Tuning a nanobody against nitrate reductase

The target is nitrate reductase from Pseudomonadota, possibly a single domain of it: MLKTTSRNAGKIEAVRQIKDWTRERFGLDDEVPVMVAEVACGLPGCPPIETIVTFWTAPETRHAFKAFKPATDVTVDDLPPSWMKNAIISDRDDLSCC

The starting binder is a nanobody: QVQLVESGGGLVQPGGSLRLSCAASGFTLSSYTVSWVRQAPGEGFEWVSSITRRGRTVDGDSAKGRFTTSRDDAKNTLYLQMSNLQPEDTGVYYCATFSISWSRGGPDSWGQGTQVTVSS

Computed backbone of the complex, before any changes:
Amino acid sequence: MLKTTSRNAGKIEAVRQIKDWTRERFGLDDEVPVMVAEVACGLPGCPPIETIVTFWTAPETRHAFKAFKPATDVTVDDLPPSWMKNAIISDRDDLSCC
Amino acid sequence: QVQLVESGGGLVQPGGSLRLSCAASGFTLSSYTVSWVRQAPGEGFEWVSSITRRGRTVDGDSAKGRFTTSRDDAKNTLYLQMSNLQPEDTGVYYCATFSISWSRGGPDSWGQGTQVTVSS
């Protein structure tokens, strides 16, 4: 009946959960933008879908981490520990596929 | 084979200075974000500073105003210049490259560490 909606709801719920885990892990208040996206990787030997999490603690301070799996497969253990918050600050090109 | 080797640690009095080195072999250091992290006995890891591929440095609160991170690409070596050292800075200092994926148990590569001891 709502098969497409159920699949979209599952991804929507996974993305929201990842955002919630990210805010809790790194102590982010509600004003900090957090983005979660699935990205295709076409390189040989890499998973075809990767999940990238990005947040900005200042306009020029971008933090990012990646899980090599679809968002629906991400667990709380895929997140970096809290002490790595500022170790994952990166220039854009640090996010190259796999 | 990929290797990171830290050196330059030692015993120093409060207020003193040390320069730590991290020599990389088997890979190009400037192809990764590289960090200094430290661990006091019986405690967890603390991030000290990072340097990105393009050479932008980011310092932790413990490092601001006292520590300077730099990289010599010709020598494939990372440095941490520490000044005004205090007993709280005591610990083992590691250099580490980062993967942006933590699900594999942490940074892609770690050194064996160098001991810094600051005693009054």
């Amino acid at each position: 009946m709502l098969k497409t909606t159920s699949r979209n709801a599952g991804k929507i719920e996974a993305v929201r959960q990842i955002k919630d885990w990210t805010r809790e892990r790194f102590g982010l208040d509600d004003e900090v933008p957090v983005m979660v996206a699935e990205v295709a990787c076409g390189l040989p030997g890499c998973p075809p879908i990767e999940t990238i999490v990005t947040f900005w603690t200042a306009p020029e301070t971008r933090h990012a981490f990646k899980a090599f799996k679809p968002a629906t497969d991400v667990t709380v253990d895929d997140l970096p520990p809290s002490w790595m918050k500022n170790a994952i600050i990166s220039d854009r090109d640090d996010l190259s596929c796999c | 084979q990929v290797q990171l080797v830290e050196s330059g640690g030692g015993l120093v009095q409060p207020g003193g200075s040390l320069r730590l080195s991290c020599a990389a072999s088997g890979f190009t250091l400037s192809s990764y974000t590289v960090s200094w992290v430290r661990q006091a006995p019986g405690e967890g890891f603390e991030w000290v500073s990072s340097i990105t591929r393009r050479g932008r440095t980011v310092d932790g609160d413990s490092a601001k105003g006292r520590f300077t991170t730099s990289r010599d690409d010709a020598k494939n070596t990372l440095y941490l210049q520490m000044s005004n050292l205090q007993p709280e800075d005591t610990g083992v200092y590691y250099c580490a490259t980062f993967s942006i994926s933590w699900s594999r148990g942490g940074p892609d590569s770690w050194g064996q560490g160098t001991q810094v001891t600051v005693s009054s």

At the outset, the binder's framework residues Val37, Phe45, Trp47 and Trp110 cover the target's helical stretch around Trp83 to Ala87. CDR2 faces an acidic target loop containing Asp91, Asp93 and Asp94, while CDR3 reaches the target's Phe65, Lys66, Phe68 and Met84. Numbering is sequential along each chain, with no antibody scheme.

All structures and effects here are computed predictions, not measurements. Each mutant is made from, and compared with, the best design so far, called the working design.

Problem. Is V34I/I100L/W102F, spanning CDR1 and CDR3, tolerated without loss of predicted affinity?

Solution. Yes, with predicted affinity about unchanged. Binder position 34 makes no steady contact either way. Ile100 and Trp102 give up their hold on target residues including Lys66 and Met84, and their replacements only graze its Phe68. The contacts do not explain why this costs so little. The working design stays.

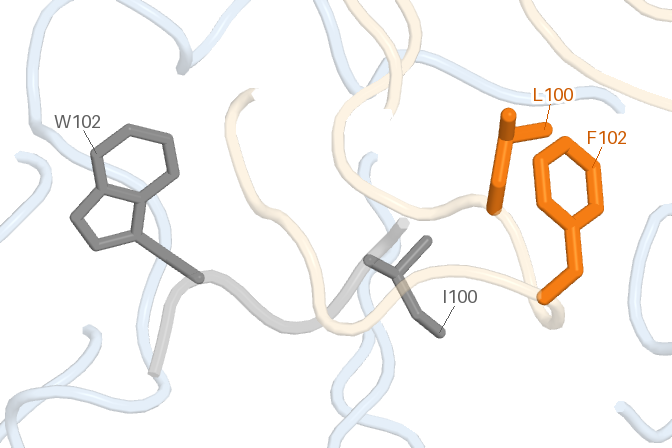
W102F and I100L, with the old binder laid onto the new pose and no target residue near enough to draw; close-ups show old side chains gray, new ones orange and target residues blue. The close-ups each come from a single predicted structure, whose polar contacts are dashed; a bond that most other predictions lack is treated as absent in the text.

Problem. Categorise F98W, in CDR3: is it predicted to be affinity-enhancing, affinity-reducing or affinity-neutral?

Solution. Affinity-neutral, as modelled. The binder's Phe98 rests on the target's Met84 and Ala87. The mutant cannot be placed reliably, so the fit of the larger ring is unknown, and Phe98 stays.

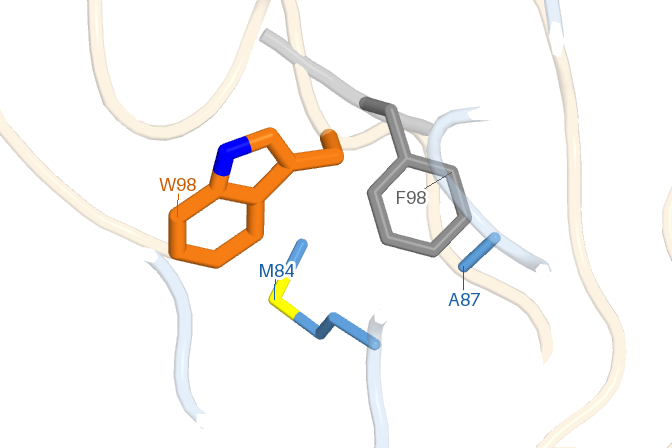
F98W laid onto the earlier pose, beside target Met84 and Ala87.

Problem. What is your best estimate: does S50N, in CDR2, strengthen, weaken or preserve binding?

Solution. It weakens binding, by this estimate. The binder's Ser50 lightly touches the target's Asn86 and Ala87. Asparagine may crowd that spot, though the mutant's pose is too uncertain to tell. Ser50 is kept.

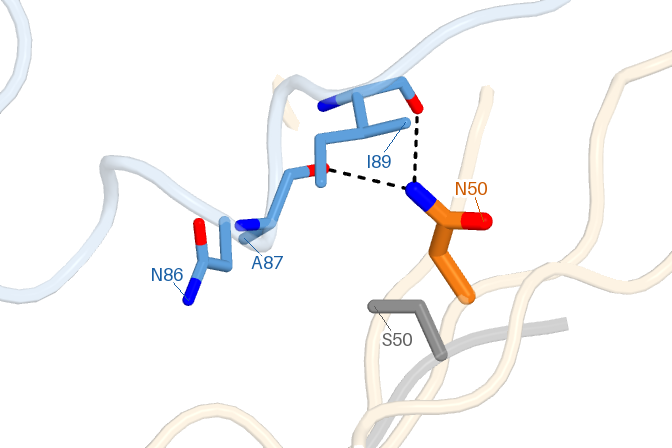
S50N near target Asn86, Ala87 and Ile89.

Problem. Does predicted affinity survive I100M, in CDR3?

Solution. Yes, it is about the same. The binder's Ile100 lies against the target's Phe65, Lys66 and Leu95, with a backbone hydrogen bond to Lys66. Methionine is also hydrophobic and might serve similarly, but no dependable pose confirms this. Ile100 remains.

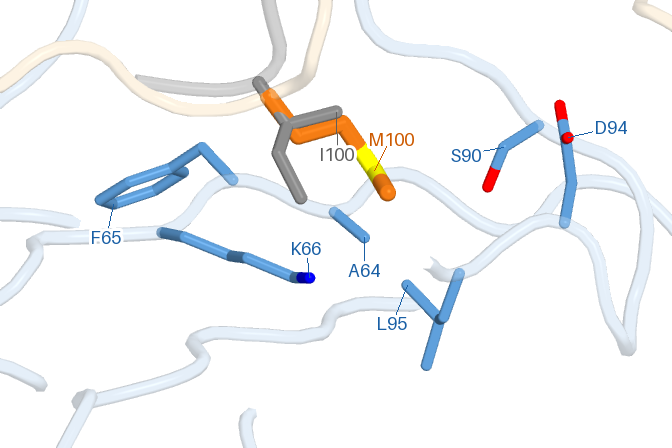
I100M among target residues including Phe65, Lys66 and Leu95.

Problem. How would you categorise the predicted effect of R53H, in CDR2?

Solution. Affinity-enhancing, in the prediction. The binder's Arg53 has a salt bridge to the target's Asp94 and a hydrogen bond to its Asp93 backbone. His53 merely brushes the target's Asp91, against which the binder's Thr52 now packs. The contacts hardly explain the gain, although a shorter side chain may let the loop settle. This mutant becomes the working design.

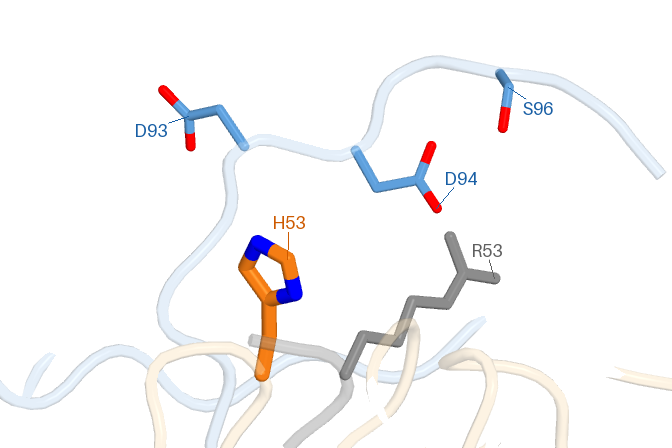
R53H beside target Asp93, Asp94 and Ser96.

Problem. Would you expect S99D, in CDR3, to strengthen, weaken or preserve binding?

Solution. It strengthens binding greatly, by this estimate. The binder's Ser99 has no steady contact, whereas Asp99 hydrogen-bonds to the target's Ser90. The pose shifts: the binder's Ile100 gains packing on target Phe65, and its Ser101 on target Arg92, while its Trp102 leaves target Met84. The carboxylate plausibly anchors this arrangement, and the change is carried forward.

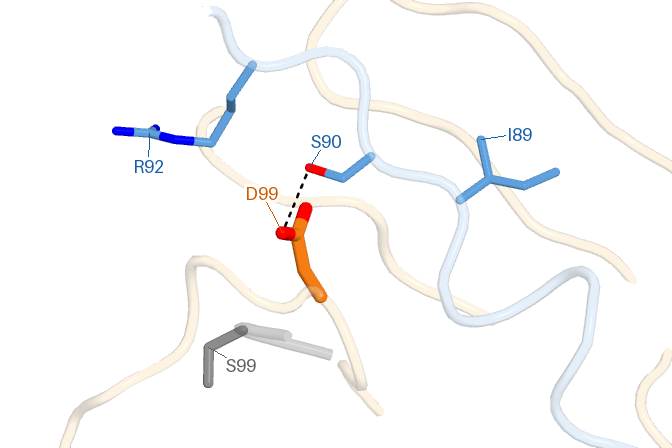
S99D with target Ile89, Ser90 and Arg92.

Problem. Is S35K/I100Q/S103L, in CDR1 and CDR3, tolerated without loss of predicted affinity?

Solution. No, predicted affinity falls sharply, and no trustworthy pose emerges. Lysine brings a long, charged chain close to the target's Ala87. Glutamine puts a polar group where the binder's Ile100 meets target Ile52, Ala64, Phe65 and Lys66. Leucine enlarges a serine that skims the target's Ser96 to Cys98. Any could be responsible, and none is kept.

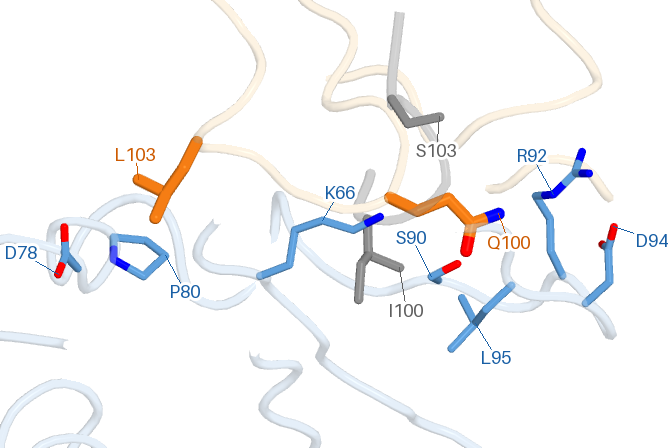
I100Q and S103L laid onto the earlier pose, near target residues including Lys66, Arg92 and Leu95.

Problem. Into which category of predicted effect does R54Y, in CDR2, fall?

Solution. Strongly affinity-reducing, as modelled. The binder's Tyr54 keeps the packing and its own backbone hydrogen bond with the target's Asp91. It loses arginine's side-chain bond to the Asp91 backbone and the salt bridge to target Asp93. A rigid ring seems a poor substitute for a flexible hydrogen-bond donor here, and Arg54 stays.

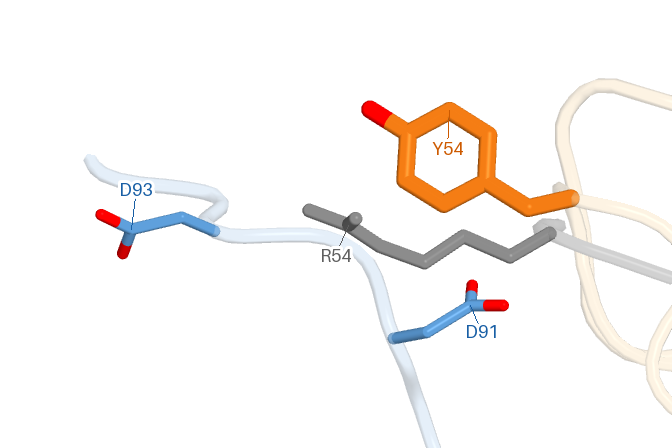
R54Y facing target Asp91 and Asp93.

Problem. By your estimate, does S35V, in CDR1, strengthen, weaken or preserve binding?

Solution. It greatly weakens predicted binding. The binder's Ser35 only grazes target Ala87, while Val35 packs on target Met84. However, the pose shifts, and CDR2 loses contacts with the target's Asn86, Arg92 and Thr61. The extra bulk probably pushes the binder out of register, so Ser35 is retained.

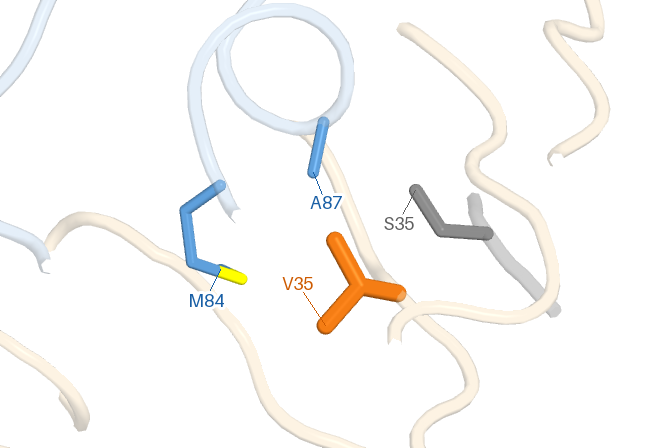
S35V next to target Met84 and Ala87.

Problem. Can CDR3 take S103G without losing predicted affinity?

Solution. No, predicted affinity drops. The binder's Ser103 lightly touches the target's Ser96 to Cys98, and glycine makes no steady contact. The target's Arg92 gains a salt bridge with binder Asp99 but loses packing with binder Ser101. Glycine may loosen the loop, though the contacts leave the cause unclear. Ser103 stays.

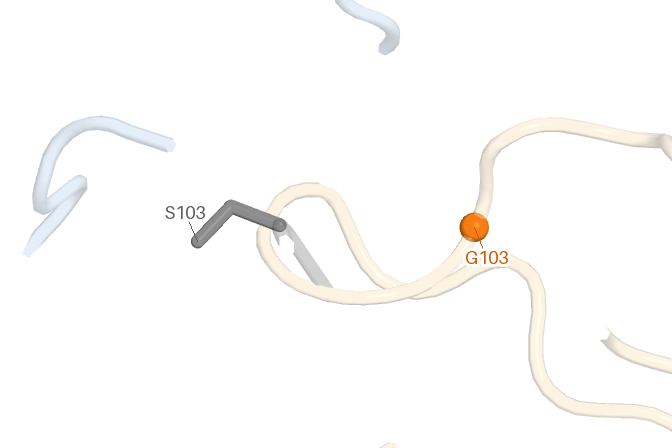
S103G, with the old binder laid onto the new pose and no target residue near enough to draw.

Problem. Categorise the predicted effect of V58M, in CDR2.

Solution. Strongly affinity-reducing, in the prediction. Both side chains rest on the target's Ile89, but the binder loses Ser50's hydrogen bond to the target's Asn86 backbone, and CDR3 loses packing on target Phe65 and Arg92. Methionine apparently disturbs the fit without adding a partner. The change is dropped.

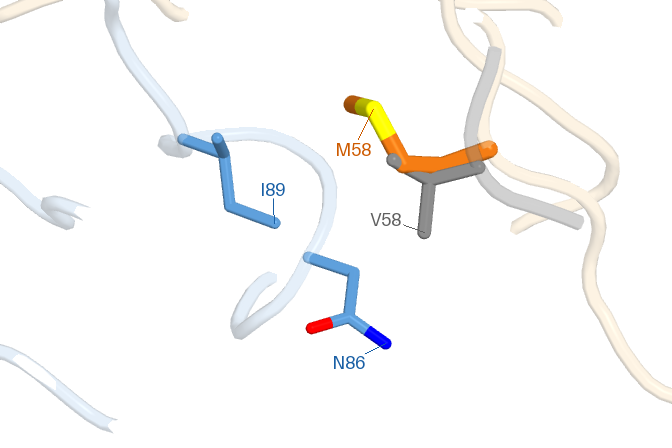
V58M near target Asn86 and Ile89.

Problem. Do you expect H53R/S101P/S103G, in CDR2 and CDR3, to strengthen, weaken or preserve binding?

Solution. It weakens binding greatly, by this estimate. The pose shifts, and the binder's Arg53 forms a salt bridge with target Asp93 in place of histidine's contacts with target Asp91 and Arg92. The binder's Pro101 leaves Arg92 for target Phe68, and Gly103 barely reaches target Asp78. Releasing Arg92 may matter, but S103G is already unfavorable alone and blame cannot be divided. The working design stands.

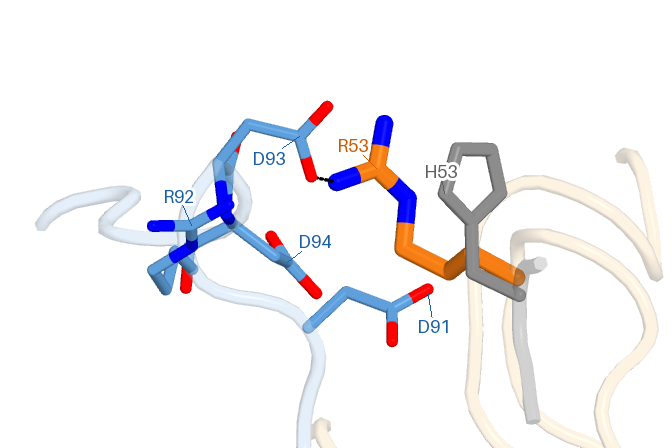
H53R beside target Asp91, Arg92, Asp93 and Asp94.

Problem. Is V58Y/S101A/D108G, in CDR2 and CDR3, tolerated without loss of predicted affinity?

Solution. Yes, and predicted affinity even improves. The binder's Tyr58 keeps valine's contact with target Ile89 and also packs on and hydrogen-bonds to target Thr61, which loses its bond to binder Arg56. The binder's Ala101 still lies against target Arg92, without serine's hydrogen bond, and position 108 has no steady contact either way. Tyrosine may supply the polar link that methionine cannot, but no change is tested alone. All three enter the working design.

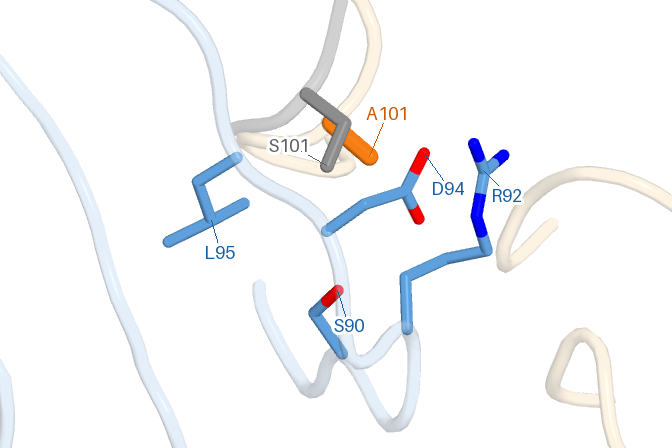
S101A near target Ser90, Arg92, Asp94 and Leu95.

Problem. Which category of predicted effect fits Y32D/R54H/I100L, with a change in each CDR?

Solution. Affinity-reducing, as modelled. The binder's Asp32, replacing a tyrosine that skims target Arg92, gains a salt bridge to it and a hydrogen bond to target Ser90. Yet His54 loses arginine's side-chain bonds to the target's Asp91 backbone and Asp93, and Leu100 loses target Ile52 and Phe65. The losses seem to outweigh the gains, and none of the changes is kept.

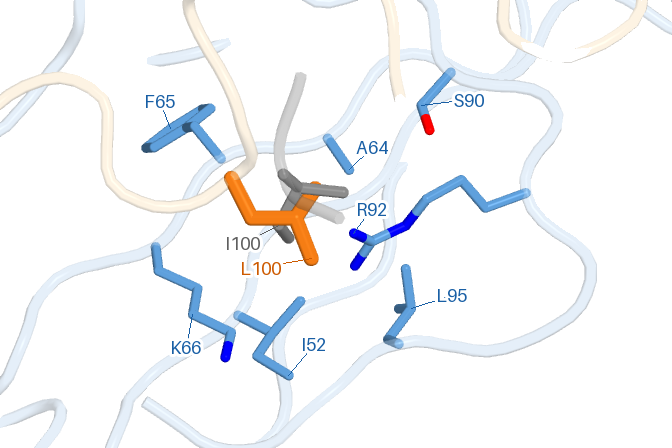
I100L among target residues including Ile52, Ala64, Phe65, Lys66 and Leu95.

Problem. What is your estimate for P107G, in CDR3: stronger, weaker or preserved binding?

Solution. Preserved, by this estimate. Neither residue steadily touches the target, and the added flexibility appears to matter little here. The binder keeps Pro107.

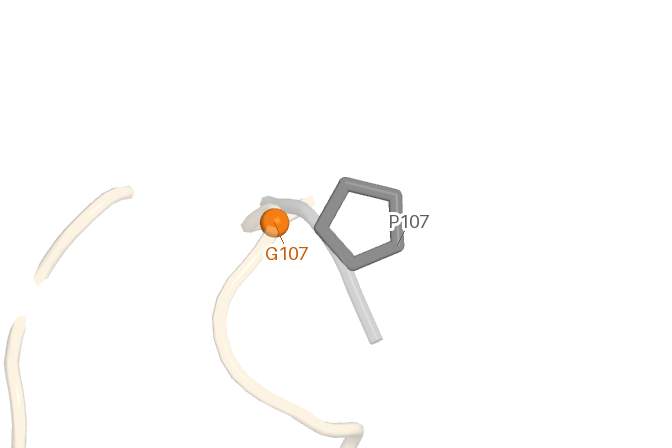
P107G, with no target residue near enough to draw.

Problem. Does predicted affinity withstand H53R alone, in CDR2?

Solution. No, much of the predicted affinity is lost. The binder's Arg53 still packs on target Arg92 and trades histidine's backbone hydrogen bond to target Asp91 for a salt bridge. Meanwhile binder Ser31, Arg54 and Asp99 lose their bonds to target Arg92, Asp93 and Ser90, respectively. The long side chain seems to disrupt the surrounding network, so His53 stays.

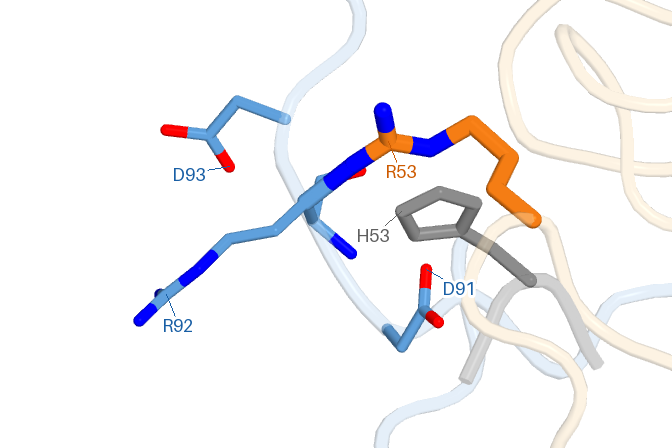
H53R with target Asp91, Arg92 and Asp93.

Problem. Categorise the predicted effect of R54Q/S103T/R104S, in CDR2 and CDR3.

Solution. Affinity-neutral, in the prediction. The binder's Gln54 loses the salt bridge to target Asp93 but, unlike tyrosine or histidine, keeps the hydrogen bond to the target's Asp91 backbone. That bond may therefore matter more than the charge, though the accompanying changes cloud the comparison. Binder positions 103 and 104 only graze the target before and after. The working design is unchanged.

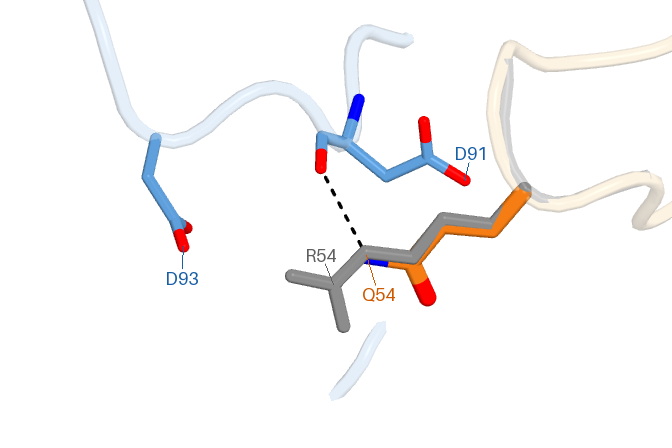
R54Q facing target Asp91 and Asp93.

The best design overall carries R53H/V58Y/S99D/S101A/D108G. It has a confidently modelled interface and is predicted to bind far better than the start: QVQLVESGGGLVQPGGSLRLSCAASGFTLSSYTVSWVRQAPGEGFEWVSSITHRGRTYDGDSAKGRFTTSRDDAKNTLYLQMSNLQPEDTGVYYCATFDIAWSRGGPGSWGQGTQVTVSS

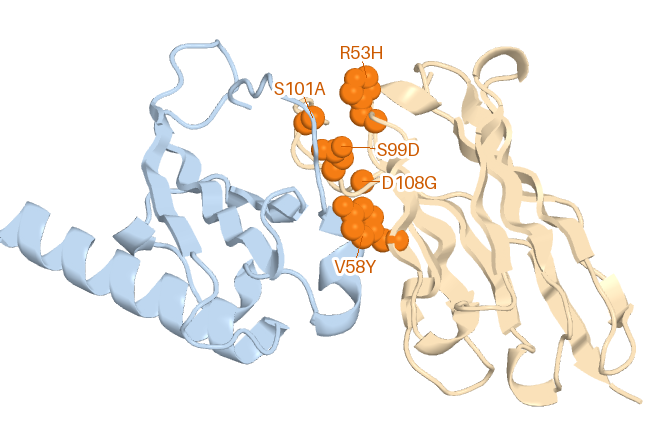
The final complex, with the target pale blue, the binder pale orange and side chains that differ from the start as orange spheres.

What does this target want? The predictions favor a hydrophobic surface over its Trp83, Met84 and Ala87, supplied by the binder's Val37, Phe45, Trp47, Phe98 and Trp110, with small serines alongside at 35 and 50. They also favor a hydrophobic residue at binder position 100, where isoleucine reaches the target's Ile52, Ala64, Phe65, Lys66 and Leu95.

Along the target's Ser90 to Asp93 loop, well-placed hydrogen bonds appear to count for more than added salt bridges. The favored binder has aspartate at 99 for Ser90, histidine at 53 against Asp91 and Arg92, and a flexible donor such as arginine at 54 for the Asp91 backbone. Tyrosine at 58, spanning the target's Thr61 and Ile89, and alanine at 101 are supported only together with D108G.

The predictions argue against larger residues at binder positions 35 and 50, arginine at 53, an aromatic ring at 54, methionine at 58 and glycine at 103.